# Tuning a minibinder against tRNA-specific adenosine deaminase

The target was tRNA-specific adenosine deaminase from Corynebacterium.

Target sequence: MREAIAIARTTPPGDVPVGAIVYGPGGEVVGVGTNRRLANCDPTAHAEVEAIRQAAKNLGTWRLDGCELVVTLEPCTMCAGAILGARVSSLVFGAFEPKTGAVGSVLDALRDPRHLHTVEVRGGVLEAATSQLMSTFFNGLRD

Starting minibinder sequence: DFERDLRRFIEARVARARREGQEVDDRAVRTFFAASLLLFKNFGPKDEQAFLNTMKAAFDDLIDN

In silico complex, binder last:
């Protein structure tokens, strides 16, 4: 998680500071992302989606079974769908997102038992540090 | 060269941390470096020095926390 927090701090100016890392089956880094909605003019350019797309390219496959996604903020509904679609085996996330979080906050789009694919989930990892990352960003906007 | 300059910085910063008696997690250092290279490759920043400085600051935060 500390590595994903460090990556989140490199998020382009104006984008919400979210960092994501995909680890391959051997524990190697195969994908990395930050939020880039503003920077890329792309409403789907969340850290998780960017990391998943890069990991798939680097592994030469659409399936990320055996991979772990580590992200500083609870995934939204879109990213939960991307995690399932990519067959990611494990999700670790930091701060909960009460307004848009889809892995237990607003809803749980990821762990619904009707899904064929199962994802192991750990939330709230380094929650104080990952929450502070979000607080610092939003306080900076209040000039 | 971004990769070479970042590697030099990381190696020097880790060496300093160890001389000061800090425990340094080698896996975290390797992870950060690999992630930084992938970010650089995918992002393609217009100002490589500004990006390098951003990564240096992020690494200092990683070591200090």
């Amino acid at each position: 998680m500390r590595e994903a927090i460090a990556i989140a701090r490199t998020t382009p100016p104006g984008d919400v500071p979210v960092g994501a890392i995909v680890y391959g089956p051997g524990g190697e880094v195969v994908g990395v992302g930050t939020n880039r909605r503003l920077a890329n003019c792309d409403p789907t350019a969340h850290a998780e989606v960017e990391a998943i797309r890069q990991a798939a390219k680097n592994l030469g496959t659409w399936r990320l079974d055996g991979c772990e996604l580590v992200v500083t903020l609870e995934p939204c509904t879109m990213c939960a769908g991307a995690i399932l679609g990519a067959r990611v085996s494990s999700l670790v996330f930091g701060a909960f997102e009460p307004k848009t979080g889809a892995v237990g906050s607003v809803l749980d789009a990821l762990r619904d038992p009707r899904h064929l694919h199962t994802v192991e989930v750990r939330g709230g990892v380094l929650e104080a540090a990952t929450s502070q990352l979000m607080s610092t960003f939003f306080n900076g906007l209040r000039d | 060269d971004f990769e070479r300059d970042l590697r030099r910085f990381i190696e020097a910063r880790v060496a300093r941390a160890r001389r000061e008696g800090q425990e340094v997690d080698d896996r975290a250092v390797r992870t950060f470096f690999a992630a930084s290279l992938l970010l650089f490759k995918n992002f393609g920043p217009k100002d490589e020095q500004a990006f390098l400085n951003t990564m240096k600051a992020a690494f200092d935060d990683l070591i200090d926390n």

All structures and binding effects described here were predicted by computation, and none was measured.

## Mutant 1: A35Y

Ala35, in the binder's second helix, rested against the target's Ile7 and Val32. Replacing it with tyrosine caused a large predicted loss of binding relative to the starting design. The mutant could not be placed reliably on the target, probably because a space suited to a methyl group could not take an aromatic ring.

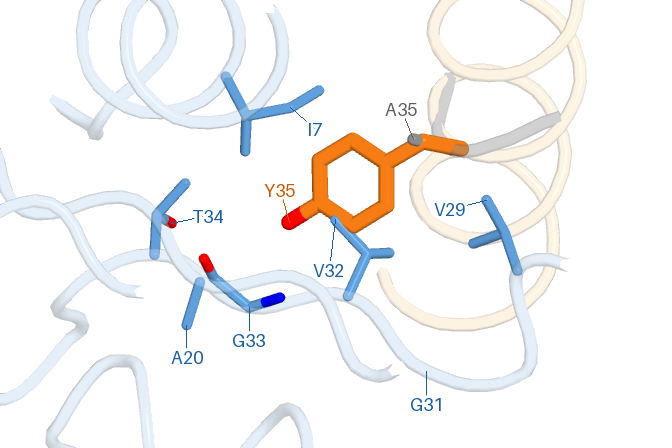
A35Y laid onto the starting design's pose, with the old side chain in gray, the new one in orange and target residues, including Ile7 and Val32, in blue. Throughout, dashed lines are the polar contacts of just the one model drawn; some don't hold up in repeat predictions, and the text doesn't count them.

## Mutant 2: L38Y

The binder's Leu38, a turn along the same helix, touched the target's Val29, Val30 and Gly31, while its backbone hydrogen-bonded to Gln54. With tyrosine here, predicted affinity decreased sharply. No dependable binding arrangement emerged. A long, rigid ring with a polar tip may have fitted this nonpolar patch less well than leucine.

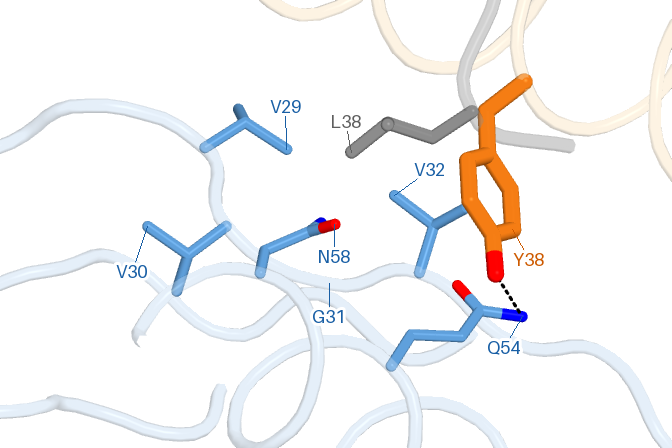
L38Y beside the target's Val29, Val30, Gly31 and Gln54.

## Mutant 3: F43Q

Phe43, also in the second helix, lay against the target's Arg36 and was changed to glutamine. The predicted effect was positive, making this the best design so far.

Gln43 kept the contact with Arg36 and added a hydrogen bond to it, although the binder's Asn65 lost its backbone hydrogen bond to the target's Arg2. An amide can accept a hydrogen bond from arginine, so a polar side chain plausibly suited this loop better than a phenyl ring.

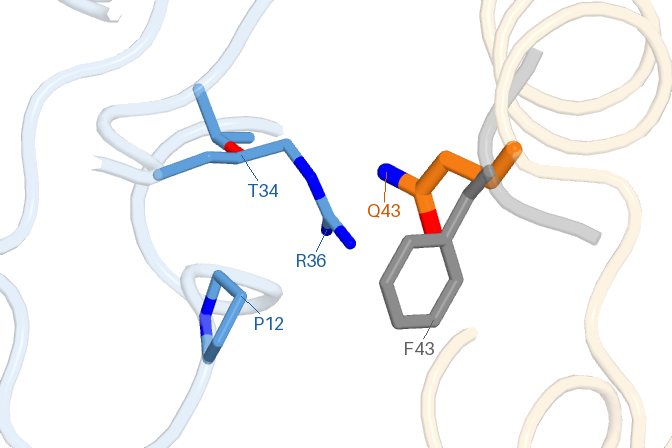
F43Q with the target's Pro12, Thr34 and Arg36.

## Mutant 4: A35F

In the design now carrying F43Q, phenylalanine replaced Ala35 next to the target's Ile7 and Val32. This substitution was predicted to diminish binding greatly, and it left the binder's position uncertain. Phenylalanine lacks tyrosine's hydroxyl, so bulk looked like the shared problem.

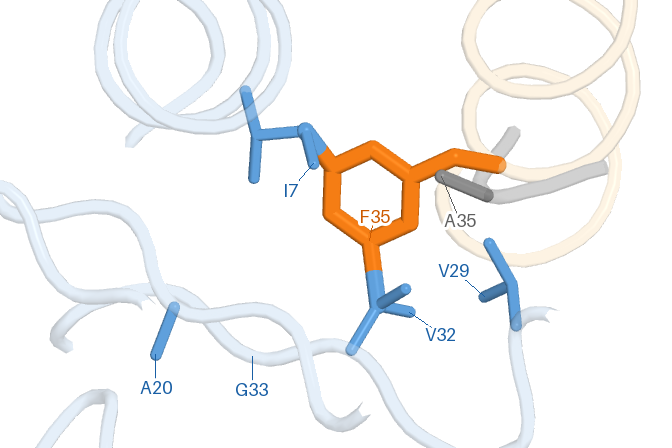
A35F near the target's Ile7, Ala20, Val29 and Val32.

## Mutant 5: A35L

Leucine offered a nonaromatic replacement for Ala35 against the target's Ile7 and Val32. The result was a large predicted loss, with no reliable model of the complex. Even a flexible hydrophobic side chain seemed too big, suggesting that the helix sat very close to the target here.

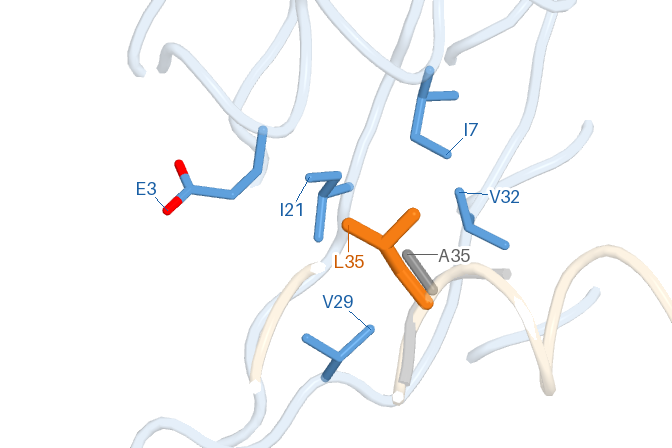
A35L among the target's Glu3, Ile7, Ile21 and Val32.

## Mutant 6: Q43N

The binder's Gln43, which touched and hydrogen-bonded to the target's Arg36, was shortened to asparagine. Predicted affinity was essentially unchanged, and glutamine stayed.

Asn43 still touched Arg36 but made no hydrogen bond to it. That bond was therefore unlikely to explain the whole benefit of F43Q; trading the ring for a smaller, polar group may have mattered more.

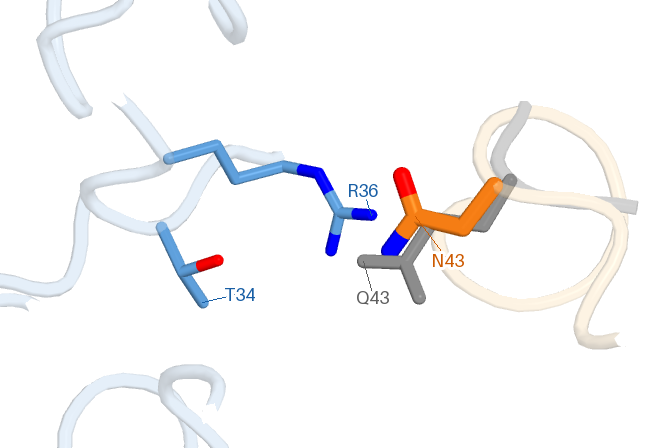
Q43N alongside the target's Thr34 and Arg36.

## Mutant 7: L62H

Leu62, in the binder's third helix, leaned on the target's Arg2. Substituting histidine had a negative predicted effect.

His62 touched the target's Arg2, Glu3 and Ala6, and its backbone hydrogen-bonded to Arg2. Meanwhile, the binder's Ala28 and Ala35 lost contact with the target's Glu3 and Val32, respectively. Accommodating the ring may have unsettled the second helix.

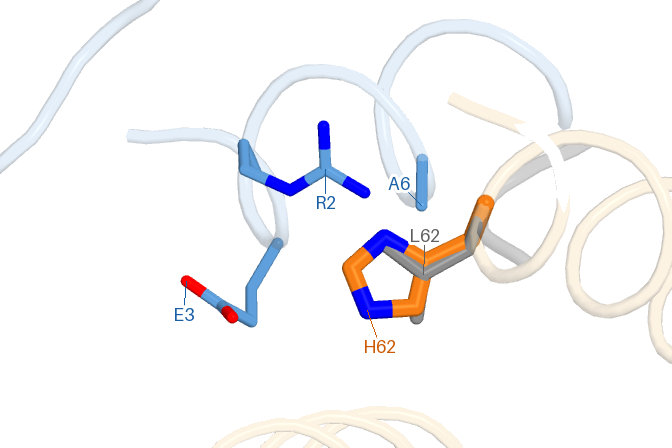
L62H with the target's Arg2, Glu3 and Ala6.

## Mutant 8: T31F

Phenylalanine replaced Thr31, which met the target's Glu3 and Tyr23 from the second helix. Predicted affinity decreased steeply. The mutant had no convincing placement on the target, perhaps because the ring needed more room than those neighbors allowed.

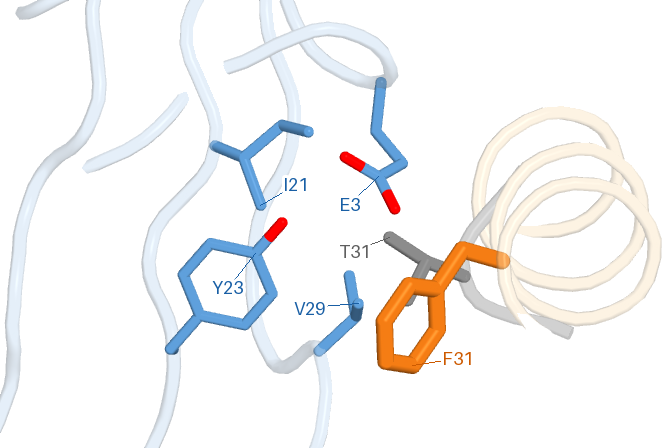
T31F near the target's Glu3, Ile21, Tyr23 and Val29.

## Mutant 9: L38R

In the best design so far, Leu38 contacted the target's Val29 and Val30 and kept its backbone hydrogen bond to Gln54. Arginine in its place was predicted to diminish binding.

Arg38 retained that bond, touched the target's Val30, Val32, Gln54 and Asn58, and hydrogen-bonded to Asn58 and the backbone of Val29. The added bonds may not have repaid the cost of drawing a charged group out of water and setting it beside valines.

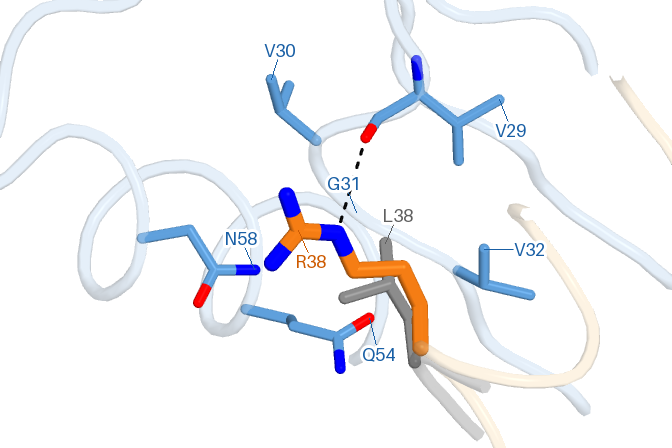
L38R with the target's Val29, Val30, Val32, Gln54 and Asn58.

## Mutant 10: L39F

The second helix's Leu39 nestled against the target's Ile7 and Val32. Changing it to phenylalanine had a strongly negative predicted effect, and the bound arrangement became uncertain. Both side chains are hydrophobic, so size or shape was the likelier cause.

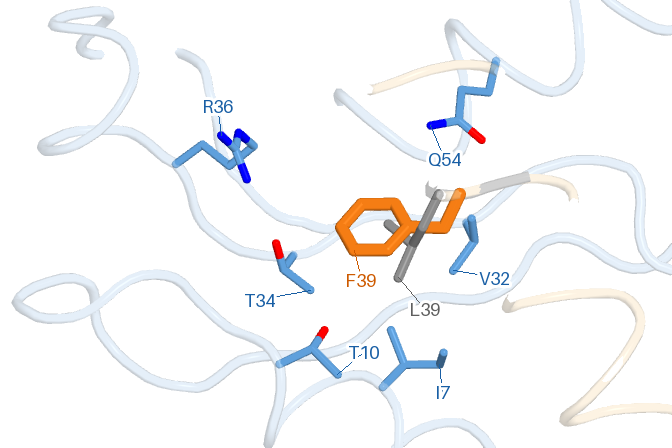
L39F beside the target's Ile7, Thr10, Val32 and Thr34.

## Mutant 11: T31I

The binder's Thr31, in contact with the target's Glu3 and Tyr23, became isoleucine. The predicted effect was neutral, so threonine was retained.

Ile31 kept both contacts and also reached the target's Val29. Both side chains branch at the beta carbon, and that compact shape appeared to matter more than threonine's hydroxyl.

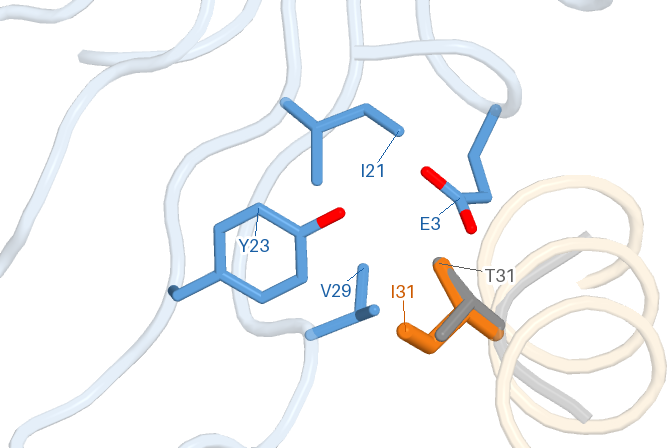
T31I among the target's Glu3, Ile21, Tyr23 and Val29.

## Mutant 12: L39W

Tryptophan took the place of the binder's Leu39, against the target's Ile7 and Val32. A large predicted loss followed, without a trustworthy bound structure. Together with L39F, this suggested that the site had room for leucine but not for a broad, flat ring.

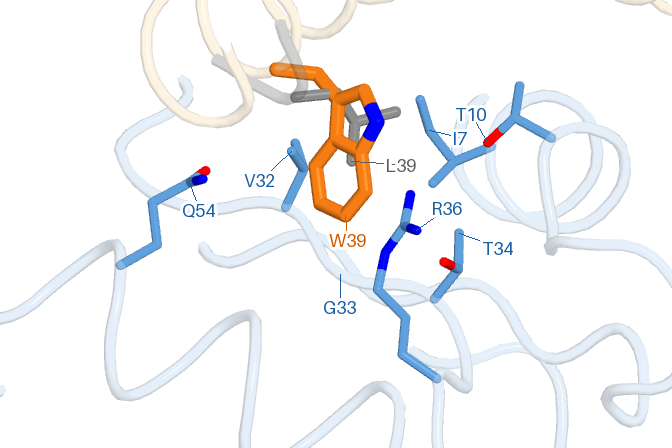
L39W near the target's Ile7, Thr10, Val32 and Arg36.

## Mutant 13: L38F

The binder's Leu38, lying on the target's Val29 and Val30, was changed to phenylalanine. Predicted affinity decreased.

Phe38 kept those contacts and the backbone hydrogen bond to Gln54, and also touched the target's Val32, Gln54 and Asn58. The contacts alone did not explain the loss, though all three replacements tried here were larger than leucine and may have fitted less comfortably.

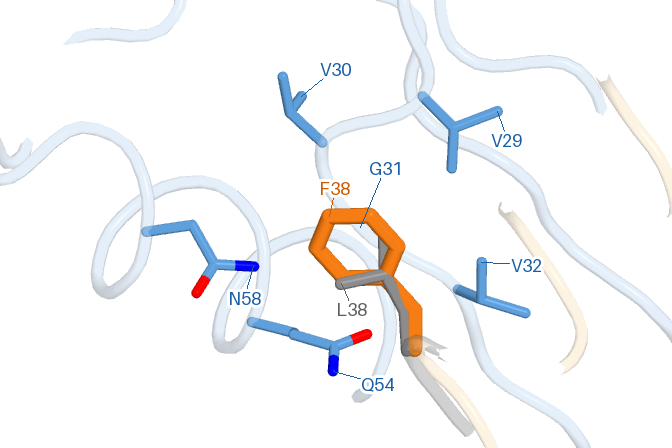
L38F beside the target's Val29, Val30, Val32, Gln54 and Asn58.

## Mutant 14: N42Q

Asn42, in the second helix, touched the target's Gln54 and was lengthened to glutamine. This was predicted to boost binding, and the mutant, carrying both N42Q and F43Q, became the best design so far.

Gln42 still touched Gln54 and now hydrogen-bonded to it, as well as to the target's backbone at Val32 and Glu50. One extra methylene probably brought the amide within reach of these partners.

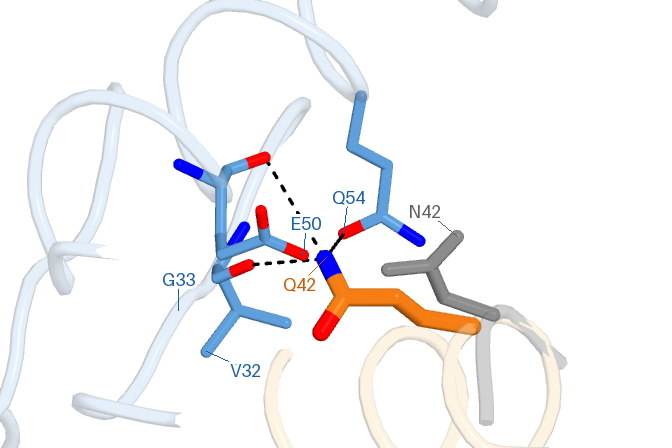
N42Q with the target's Val32, Gly33, Glu50 and Gln54.

## Mutant 15: A28E

Glutamate replaced Ala28, which sat early in the second helix against the target's Glu3. The result was a predicted gain, and A28E joined N42Q and F43Q in the best design so far.

Glu28 touched the target's Arg2 and Glu3 and formed a salt bridge with Arg2. That attraction and the added packing apparently outweighed repulsion from the nearby negative charge of Glu3.

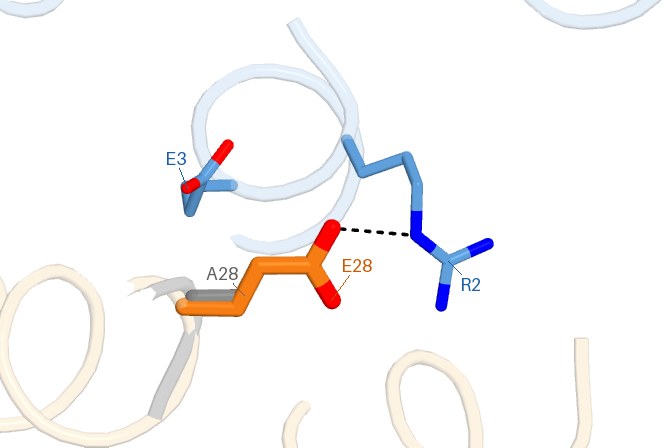
A28E alongside the target's Arg2 and Glu3.

## Mutant 16: A58M

Ala58, in the third helix, only grazed the target's Ala6 and Thr10. With methionine there, the predicted effect was strongly negative, and alanine was kept.

Met58 lay against the target's Arg9, a contact that did not account for so large a loss. Possibly the longer side chain interfered with the close approach of the binder and target helices.

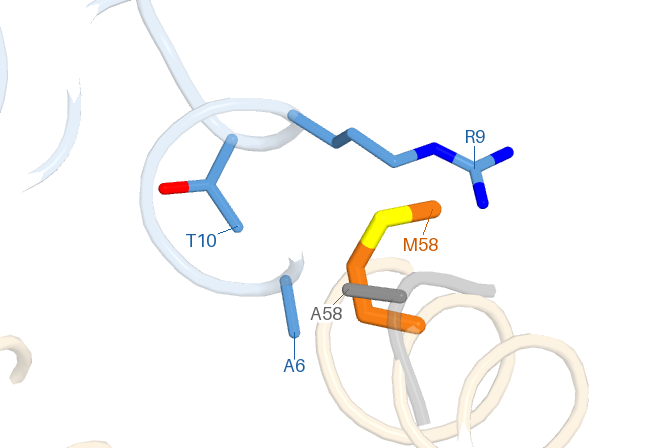
A58M near the target's Ala6, Arg9 and Thr10.

## What this target wants from a binder

The best design overall combined A28E, N42Q and F43Q, with a confidently modelled interface and a large predicted gain over the start.

Final sequence: DFERDLRRFIEARVARARREGQEVDDREVRTFFAASLLLFKQQGPKDEQAFLNTMKAAFDDLIDN

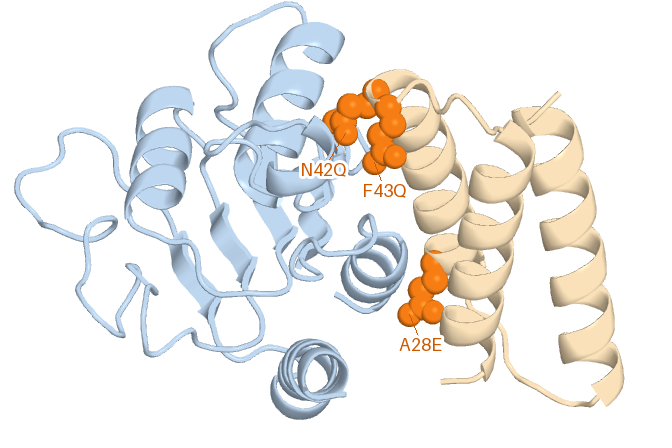
The final complex, with the target in pale blue, the binder in pale orange and the side chains from A28E, N42Q and F43Q as orange spheres.

The predictions favored a snug, mostly nonpolar center on the binder's second helix. That meant a tiny Ala35 against the target's Ile7, and leucines at 38 and 39 against its Val29, Val30 and Val32. Binder position 31 accepted either threonine or isoleucine. On the third helix, Ala58 and Leu62 fared better than the replacements tried. The binder's Thr54 and Met55 touched the target's Thr10, and its Asp61 formed a salt bridge with the target's Arg9, but those three positions were never varied.

The predicted gains came from polar side chains flanking that center. Glutamate at binder position 28 paired with the target's Arg2, and either glutamine or asparagine at 43 suited its Arg36. Glutamine at 42 reached the target's backbone at Val32 and Glu50, and those hydrogen bonds persisted in the final model, whereas the one to Gln54 did not.

The predictions argued against aromatic rings at binder positions 31, 35, 38 and 39, arginine at 38, histidine at 62, and bulky replacements for the alanines at 35 and 58. Extra contacts alone were a poor guide: substitutions at 38 and 62 touched more of the target and still lowered predicted affinity.